Biochemist: What surface of the target does the binder cover?

Structural biologist: A patch of strands and loops, with a short helical stretch, on a polymer-forming cytoskeletal protein from Agathobacter rectalis. The structures and binding effects, however plausible, are only predictions.

Biochemist: The target sequence is MAHKEKNNRQERGFLRITINGKTITCSGINIVISNGKVIVDGKTIQECNSGDIKVTIEGDVNKIDCGGSVEVHGNSGSIDCGGSCEVSGDVKGDIDAGGSETCGNVSGDIDAGGSVRCRR

The starting 84-residue minibinder is SLNEVSAEEVELAIELLEILEGLPPEEAVRLANRVLDGSSVFSPVMKSYIREVAQDHLETGDPEIFRNDIEKLRNFKARLERNQ

Predicted structure:
Amino acid sequence: MAHKEKNNRQERGFLRITINGKTITCSGINIVISNGKVIVDGKTIQECNSGDIKVTIEGDVNKIDCGGSVEVHGNSGSIDCGGSCEVSGDVKGDIDAGGSETCGNVSGDIDAGGSVRCRR
Amino acid sequence: SLNEVSAEEVELAIELLEILEGLPPEEAVRLANRVLDGSSVFSPVMKSYIREVAQDHLETGDPEIFRNDIEKLRNFKARLERNQ
Repeated sequence: MAHKEKNNRQERGFLRITINGKTITCSGINIVISNGKVIVDGKTIQECNSGDIKVTIEGDVNKIDCGGSVEVHGNSGSIDCGGSCEVSGDVKGDIDAGGSETCGNVSGDIDAGGSVRCRR
Repeated sequence: SLNEVSAEEVELAIELLEILEGLPPEEAVRLANRVLDGSSVFSPVMKSYIREVAQDHLETGDPEIFRNDIEKLRNFKARLERNQ
């Protein structure tokens, strides 16, 4: 049979996301925070301020693209953020952070503007 | 806005998924819809999640779908309990 991988079925997630003290529960794994919007798997789930943003995510995520800082309580795939990045678990992908980066094991490349601390 | 999902709700979702896993795929989708329609126990986000799991299993036939999503909910429940 041709490769019929149903894209994103094993990429479901259940997340609790906190931005500026506001917490929402949502379903998804790909997070974009841009232009004052929190977008999860292509759906805008919340409006947020355009200023300096720190996002805390409880759950396992596939991809994060955020202009601010990011803290993940769980595992993550690729992260592209403008500020610092902290992941309590492992990262299966690349990290591109404007500030410092802290995480467990990383399978991809790390490009951080500040310090890098990874566990091996 | 959506309300928080409690650890009890997550446990019930896990139990439902475990029941669905034991059924033929078409019966699992029908049961999920019947249980979730009109339920006050499950939040809208959880209803959507459970329906998607059952539908993915029907469409793909992948036996690991229920196991993988049950594990995700177990991990989420554990995080809820640590943060409370």

What does changing the binder's valine 45 to phenylalanine do?

Structural biologist: Val45, in helix 3, rests against target Phe14 and Cys26. Predicted affinity falls. No reliable pose emerges, perhaps because the ring is too bulky here.

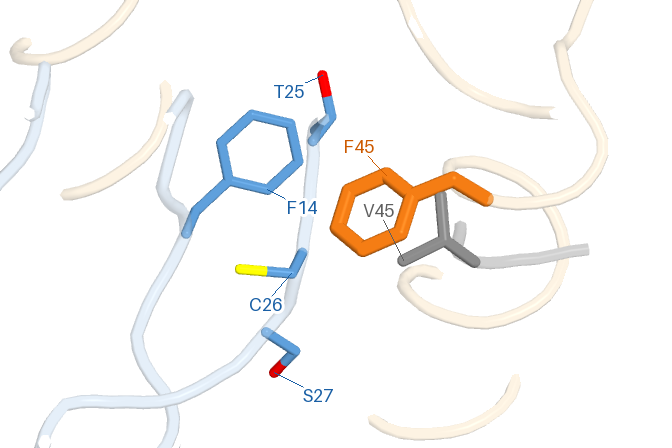
Valine 45 to phenylalanine near target Phe14 and Cys26, with the old side chain gray, the new orange and target residues blue. The close-ups each come from a single predicted structure, whose polar contacts are dashed; some don't hold up in repeat predictions, and the text doesn't count them.

Biochemist: And glutamate 52 to glutamine with aspartate 62 to tyrosine?

Structural biologist: Glu52 grazes target Arg12, while Asp62, in a loop, forms a salt bridge with target Arg9. The pair is computed to be unfavorable, with uncertain placement. Removing negative charge near arginines may be responsible.

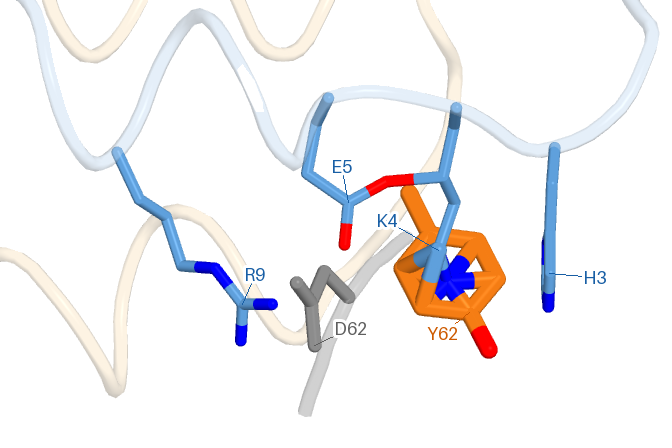
Aspartate 62 to tyrosine near target Lys4 and Arg9.

Biochemist: What about valine 53 to tyrosine?

Structural biologist: Val53, in helix 3, lies against target Arg12. This is expected to reduce affinity. The binder has no clear placement, and tyrosine may crowd the arginine.

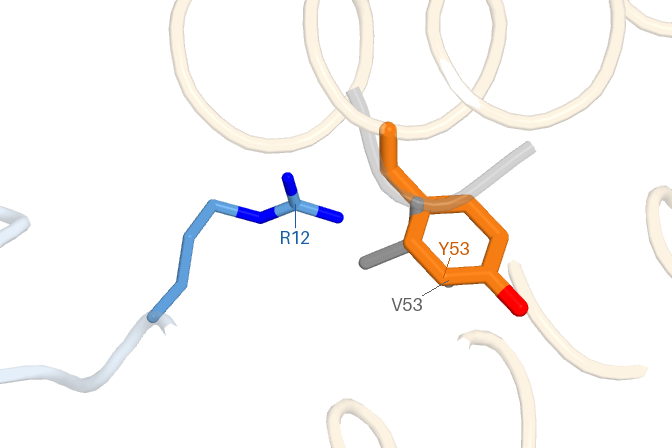
Valine 53 to tyrosine beside target Arg12.

Biochemist: Glutamate 59 to tyrosine plus aspartate 69 to tyrosine?

Structural biologist: Glu59 has no steady partner, but Asp69, in helix 4, pairs with target Arg12. The variant is inferior by the score and lacks a dependable pose. Losing that salt bridge could contribute.

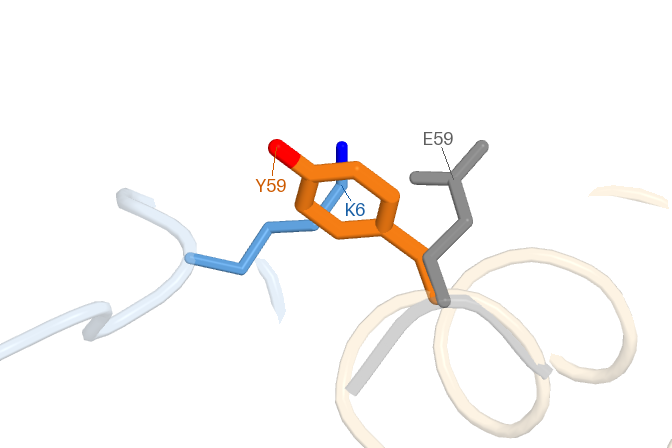
Glutamate 59 to tyrosine, overlaid on the earlier pose, near target Lys6.

Biochemist: Threonine 60 to glutamine with arginine 79 to histidine?

Structural biologist: Thr60 touches target Arg9. Arg79, in helix 4, contacts target Gly59, forms a salt bridge with Asp60 and hydrogen-bonds to the His73 backbone. Predicted affinity is about level, so the parent sequence, the best so far, stays. Gln60 meets target Asn7 and His79 keeps only Gly59, suggesting that the arginine's polar bonds are dispensable or compensated.

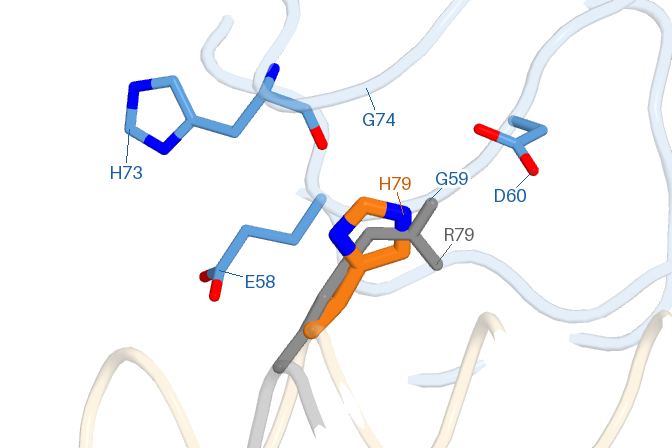
Arginine 79 to histidine near target Gly59, Asp60 and His73.

Biochemist: Aspartate 56 to serine together with aspartate 62 to alanine?

Structural biologist: Asp56 touches target Arg9 and pairs with Arg12, while Asp62 pairs with Arg9. Predicted affinity falls. The pose becomes uncertain, plausibly because neither replacement can form a salt bridge.

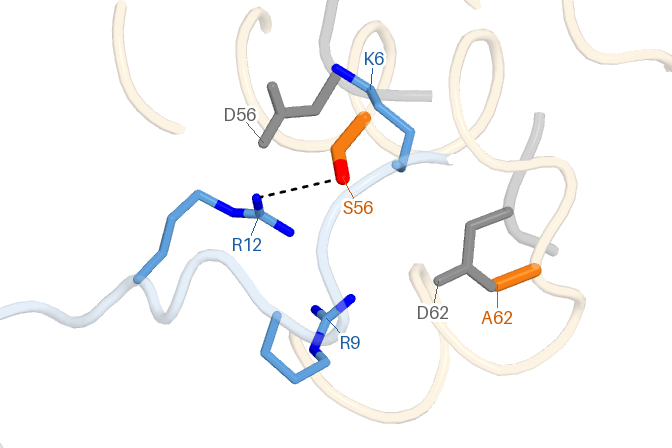
Aspartate 56 to serine and aspartate 62 to alanine near target Arg9 and Arg12.

Biochemist: Glutamate 59 to phenylalanine, alone?

Structural biologist: Glu59, in helix 3, makes no lasting target contact. The substitution is computed to be unfavorable, with no convincing pose. Contacts don't explain this, though both aromatic replacements remove an acid near a basic stretch of target.

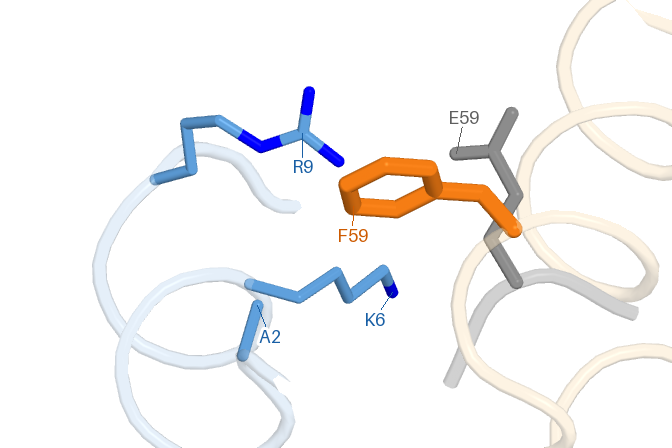
Glutamate 59 to phenylalanine near target Lys6 and Arg9.

Biochemist: Lysine 72 to alanine with leucine 73 to tyrosine?

Structural biologist: In helix 4, Lys72 lies along target Arg12 and hydrogen-bonds to its backbone, while Leu73 touches target Phe14. Together they are expected to reduce affinity. Placement is unresolved; alanine may lose packing, or tyrosine may not fit.

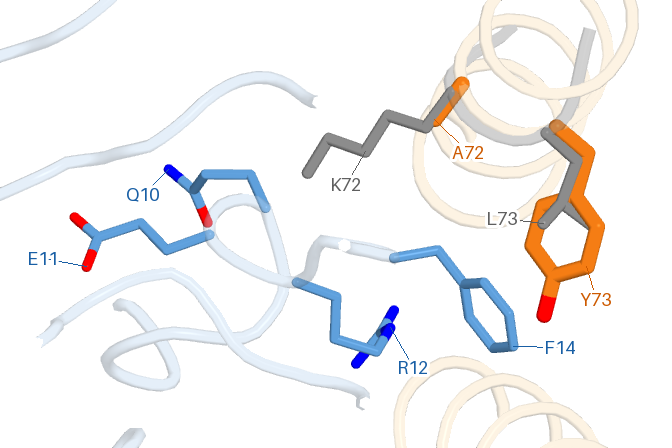
Lysine 72 to alanine and leucine 73 to tyrosine, overlaid on the earlier pose, near target Arg12 and Phe14.

Biochemist: Arginine 79 to tyrosine?

Structural biologist: Arg79 reaches target Gly59, Asp60 and His73. Predicted affinity rises, and this becomes the parent sequence. Tyr79 lies over target Gly59, Asp60 and Gly74, hydrogen-bonding to Asp60. Binder Phe76 gains target Thr25, and binder Asn83 trades its hydrogen bond to target Glu58 for packing. Glycines leave backbone exposed, which tyrosine probably covers better than the smaller histidine.

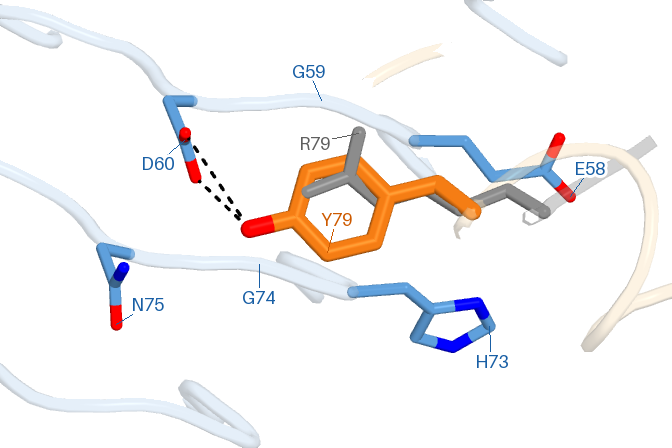
Arginine 79 to tyrosine near target Gly59, Asp60 and Gly74.

Biochemist: Glutamate 71 to arginine?

Structural biologist: Glu71, in helix 4, has no regular target partner. The trial is computed to be roughly neutral and is not kept. Arg71 finds no partner either, which may be why reversing the charge is tolerated.

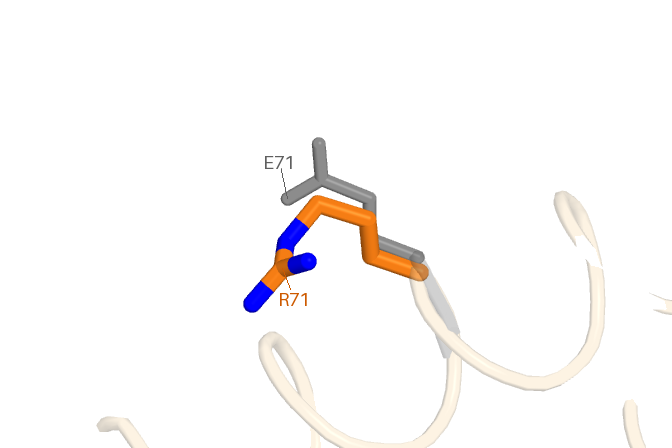
Glutamate 71 to arginine, with no target residue close enough to draw.

Biochemist: Aspartate 56 to glutamate?

Structural biologist: Asp56 forms a salt bridge with target Arg12. Predicted affinity hardly moves, and the parent sequence stands. Glu56 keeps the bridge, so charge seems to matter more than length.

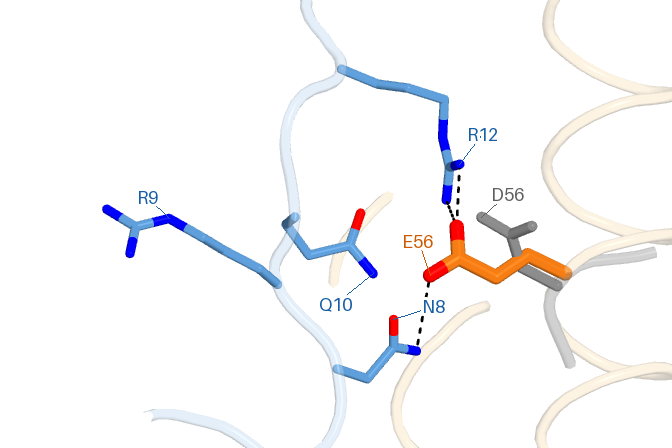
Aspartate 56 to glutamate near target Arg9 and Arg12.

Biochemist: Asparagine 3 to leucine with valine 53 to glutamine?

Structural biologist: Asn3, in a loop, makes a backbone-to-backbone hydrogen bond with target Thr25, and Val53 touches target Arg12. The variant is far inferior by the score, with no trustworthy pose. Leucine could retain a backbone bond, so suspicion leans toward glutamine, although this trial cannot separate them.

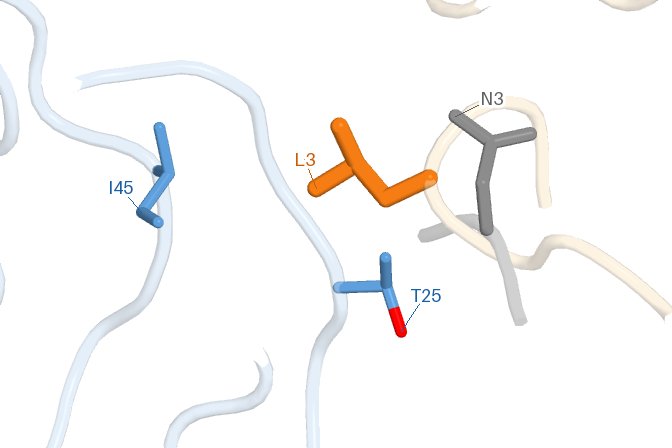
Asparagine 3 to leucine near target Thr25 and Ile45.

Biochemist: Phenylalanine 76 to leucine?

Structural biologist: Phe76, in helix 4, spans target Phe14, Leu15, Arg16 and Thr25. Predicted affinity falls sharply. The binder finds no definite position, and leucine probably cannot cover the strand surface as the flat ring does.

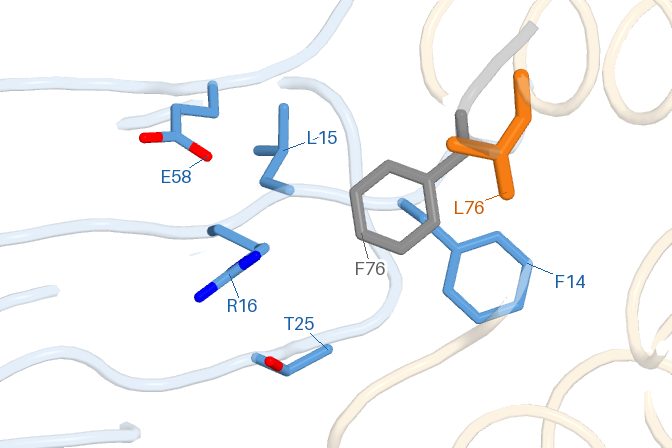
Phenylalanine 76 to leucine near target Phe14, Leu15, Arg16 and Thr25.

Biochemist: Glutamate 52 to proline?

Structural biologist: Glu52 only brushes target Arg12. This is computed to be strongly unfavorable, leaving the pose in doubt. Proline likely distorts helix 3 and, like glutamine earlier, removes a charge.

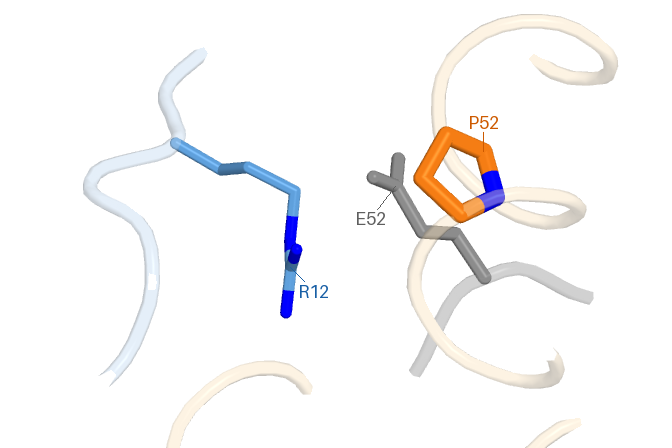
Glutamate 52 to proline beside target Arg12.

Biochemist: Leucine 73 to tryptophan combined with phenylalanine 76 to leucine?

Structural biologist: Both original residues press against target Phe14. The combination is expected to reduce affinity greatly, and yields no credible pose. Leu76 does similarly alone, so tryptophan offers no apparent rescue, but its own effect is unknown.

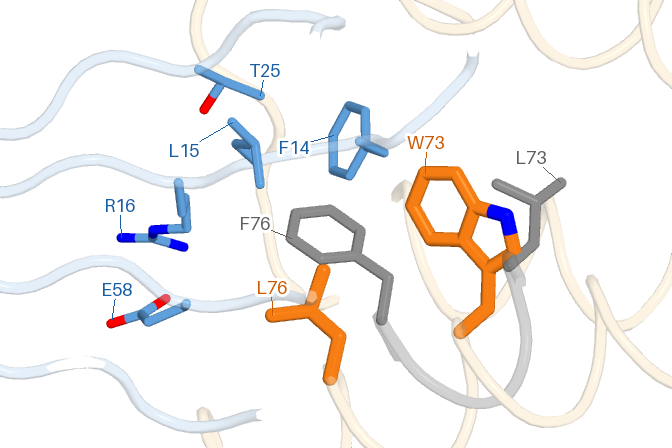
Leucine 73 to tryptophan and phenylalanine 76 to leucine near target Phe14 and Arg16.

Biochemist: Histidine 57 to valine with lysine 72 to isoleucine?

Structural biologist: His57, in helix 3, has no steady target contact, while Lys72 touches target Arg12 and bonds to its backbone. The pair is superior by the score, and both enter the parent sequence. Val57 also lacks a partner; Ile72 gives up the hydrogen bond but contacts target Arg12 and Gly13. Binder Val45 gains target Thr25 as Phe76 loses it, Tyr79 reaches target Glu58, and Asn83 regains its bond there. Isoleucine may remove charge repulsion while supplying packing that alanine cannot, though neither substitution is isolated.

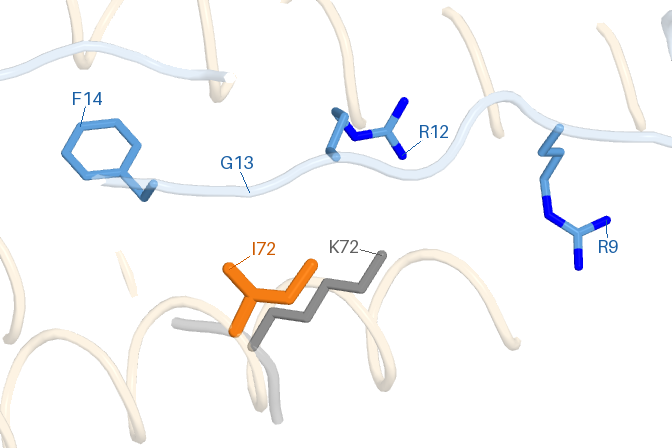
Lysine 72 to isoleucine near target Arg12 and Gly13.

Biochemist: Valine 10 to alanine?

Structural biologist: Val10, in helix 1, makes no consistent target contact. Predicted affinity falls. Ala10 makes none either, but binder Val5 gains target Phe14 and Asn83 loses its bond to target Glu58. The effect may be indirect, through the binder's own packing.

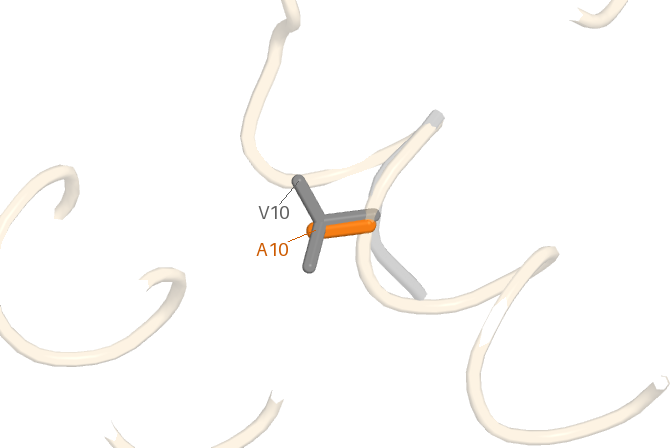
Valine 10 to alanine, with no target residue near enough to show.

Biochemist: Leucine 80 to valine?

Structural biologist: Leu80, in helix 4, leans on target Arg16. The substitution is expected to enhance affinity and is kept. Val80 touches the same residue, so contacts don't explain the gain; a shorter side chain may fit more easily.

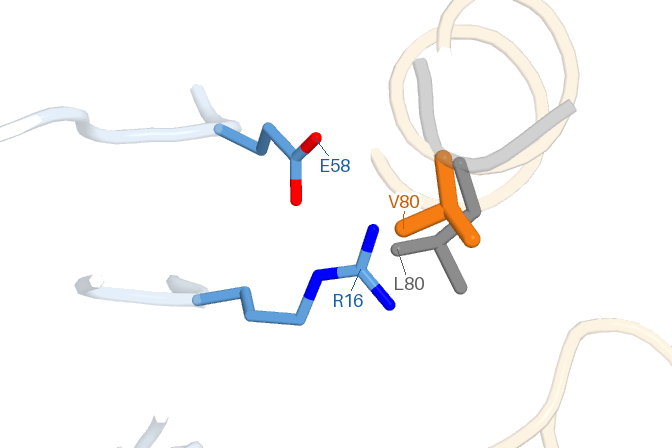
Leucine 80 to valine near target Arg16 and Glu58.

Biochemist: Which design is best overall?

Structural biologist: The one carrying Val57, Ile72, Tyr79 and Val80, which is far superior to the start by the score and has a confidently predicted interface. Its sequence is SLNEVSAEEVELAIELLEILEGLPPEEAVRLANRVLDGSSVFSPVMKSYIREVAQDVLETGDPEIFRNDIEILRNFKAYVERNQ

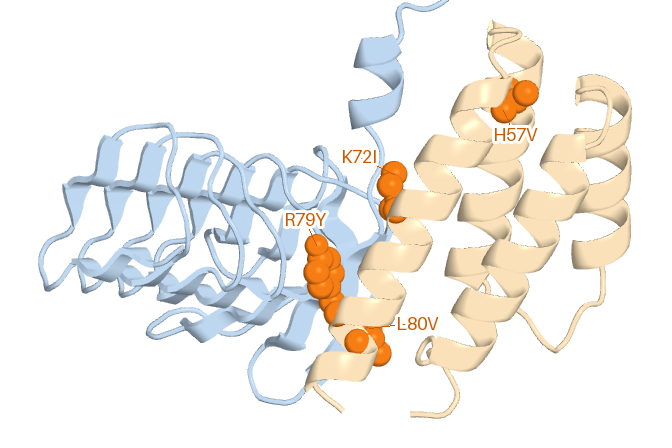
The final complex, with the target pale blue, the binder pale orange and substituted side chains as orange spheres.

Biochemist: What does this target want from a binder?

Structural biologist: The predictions favor a nonpolar patch around target Phe14, formed by binder Val45, Met46, Tyr49, Leu73 and especially the ring of Phe76. They favor acids facing the target's arginines: binder Glu52, Asp69 and either acid at 56 for Arg12, and Asp62 for Arg9, though the evidence comes mostly from paired substitutions. Binder Tyr79 suits the target's glycine-containing loops, Val80 suits its Arg16, and Ile72, introduced alongside Val57, appears to suit its Arg12 and Gly13.

In the binder, the predictions argue against aromatic rings at 45, 53 and 59, proline in helix 3, stripping away those acids, and shrinking Phe76 or even Val10, which lies outside the interface.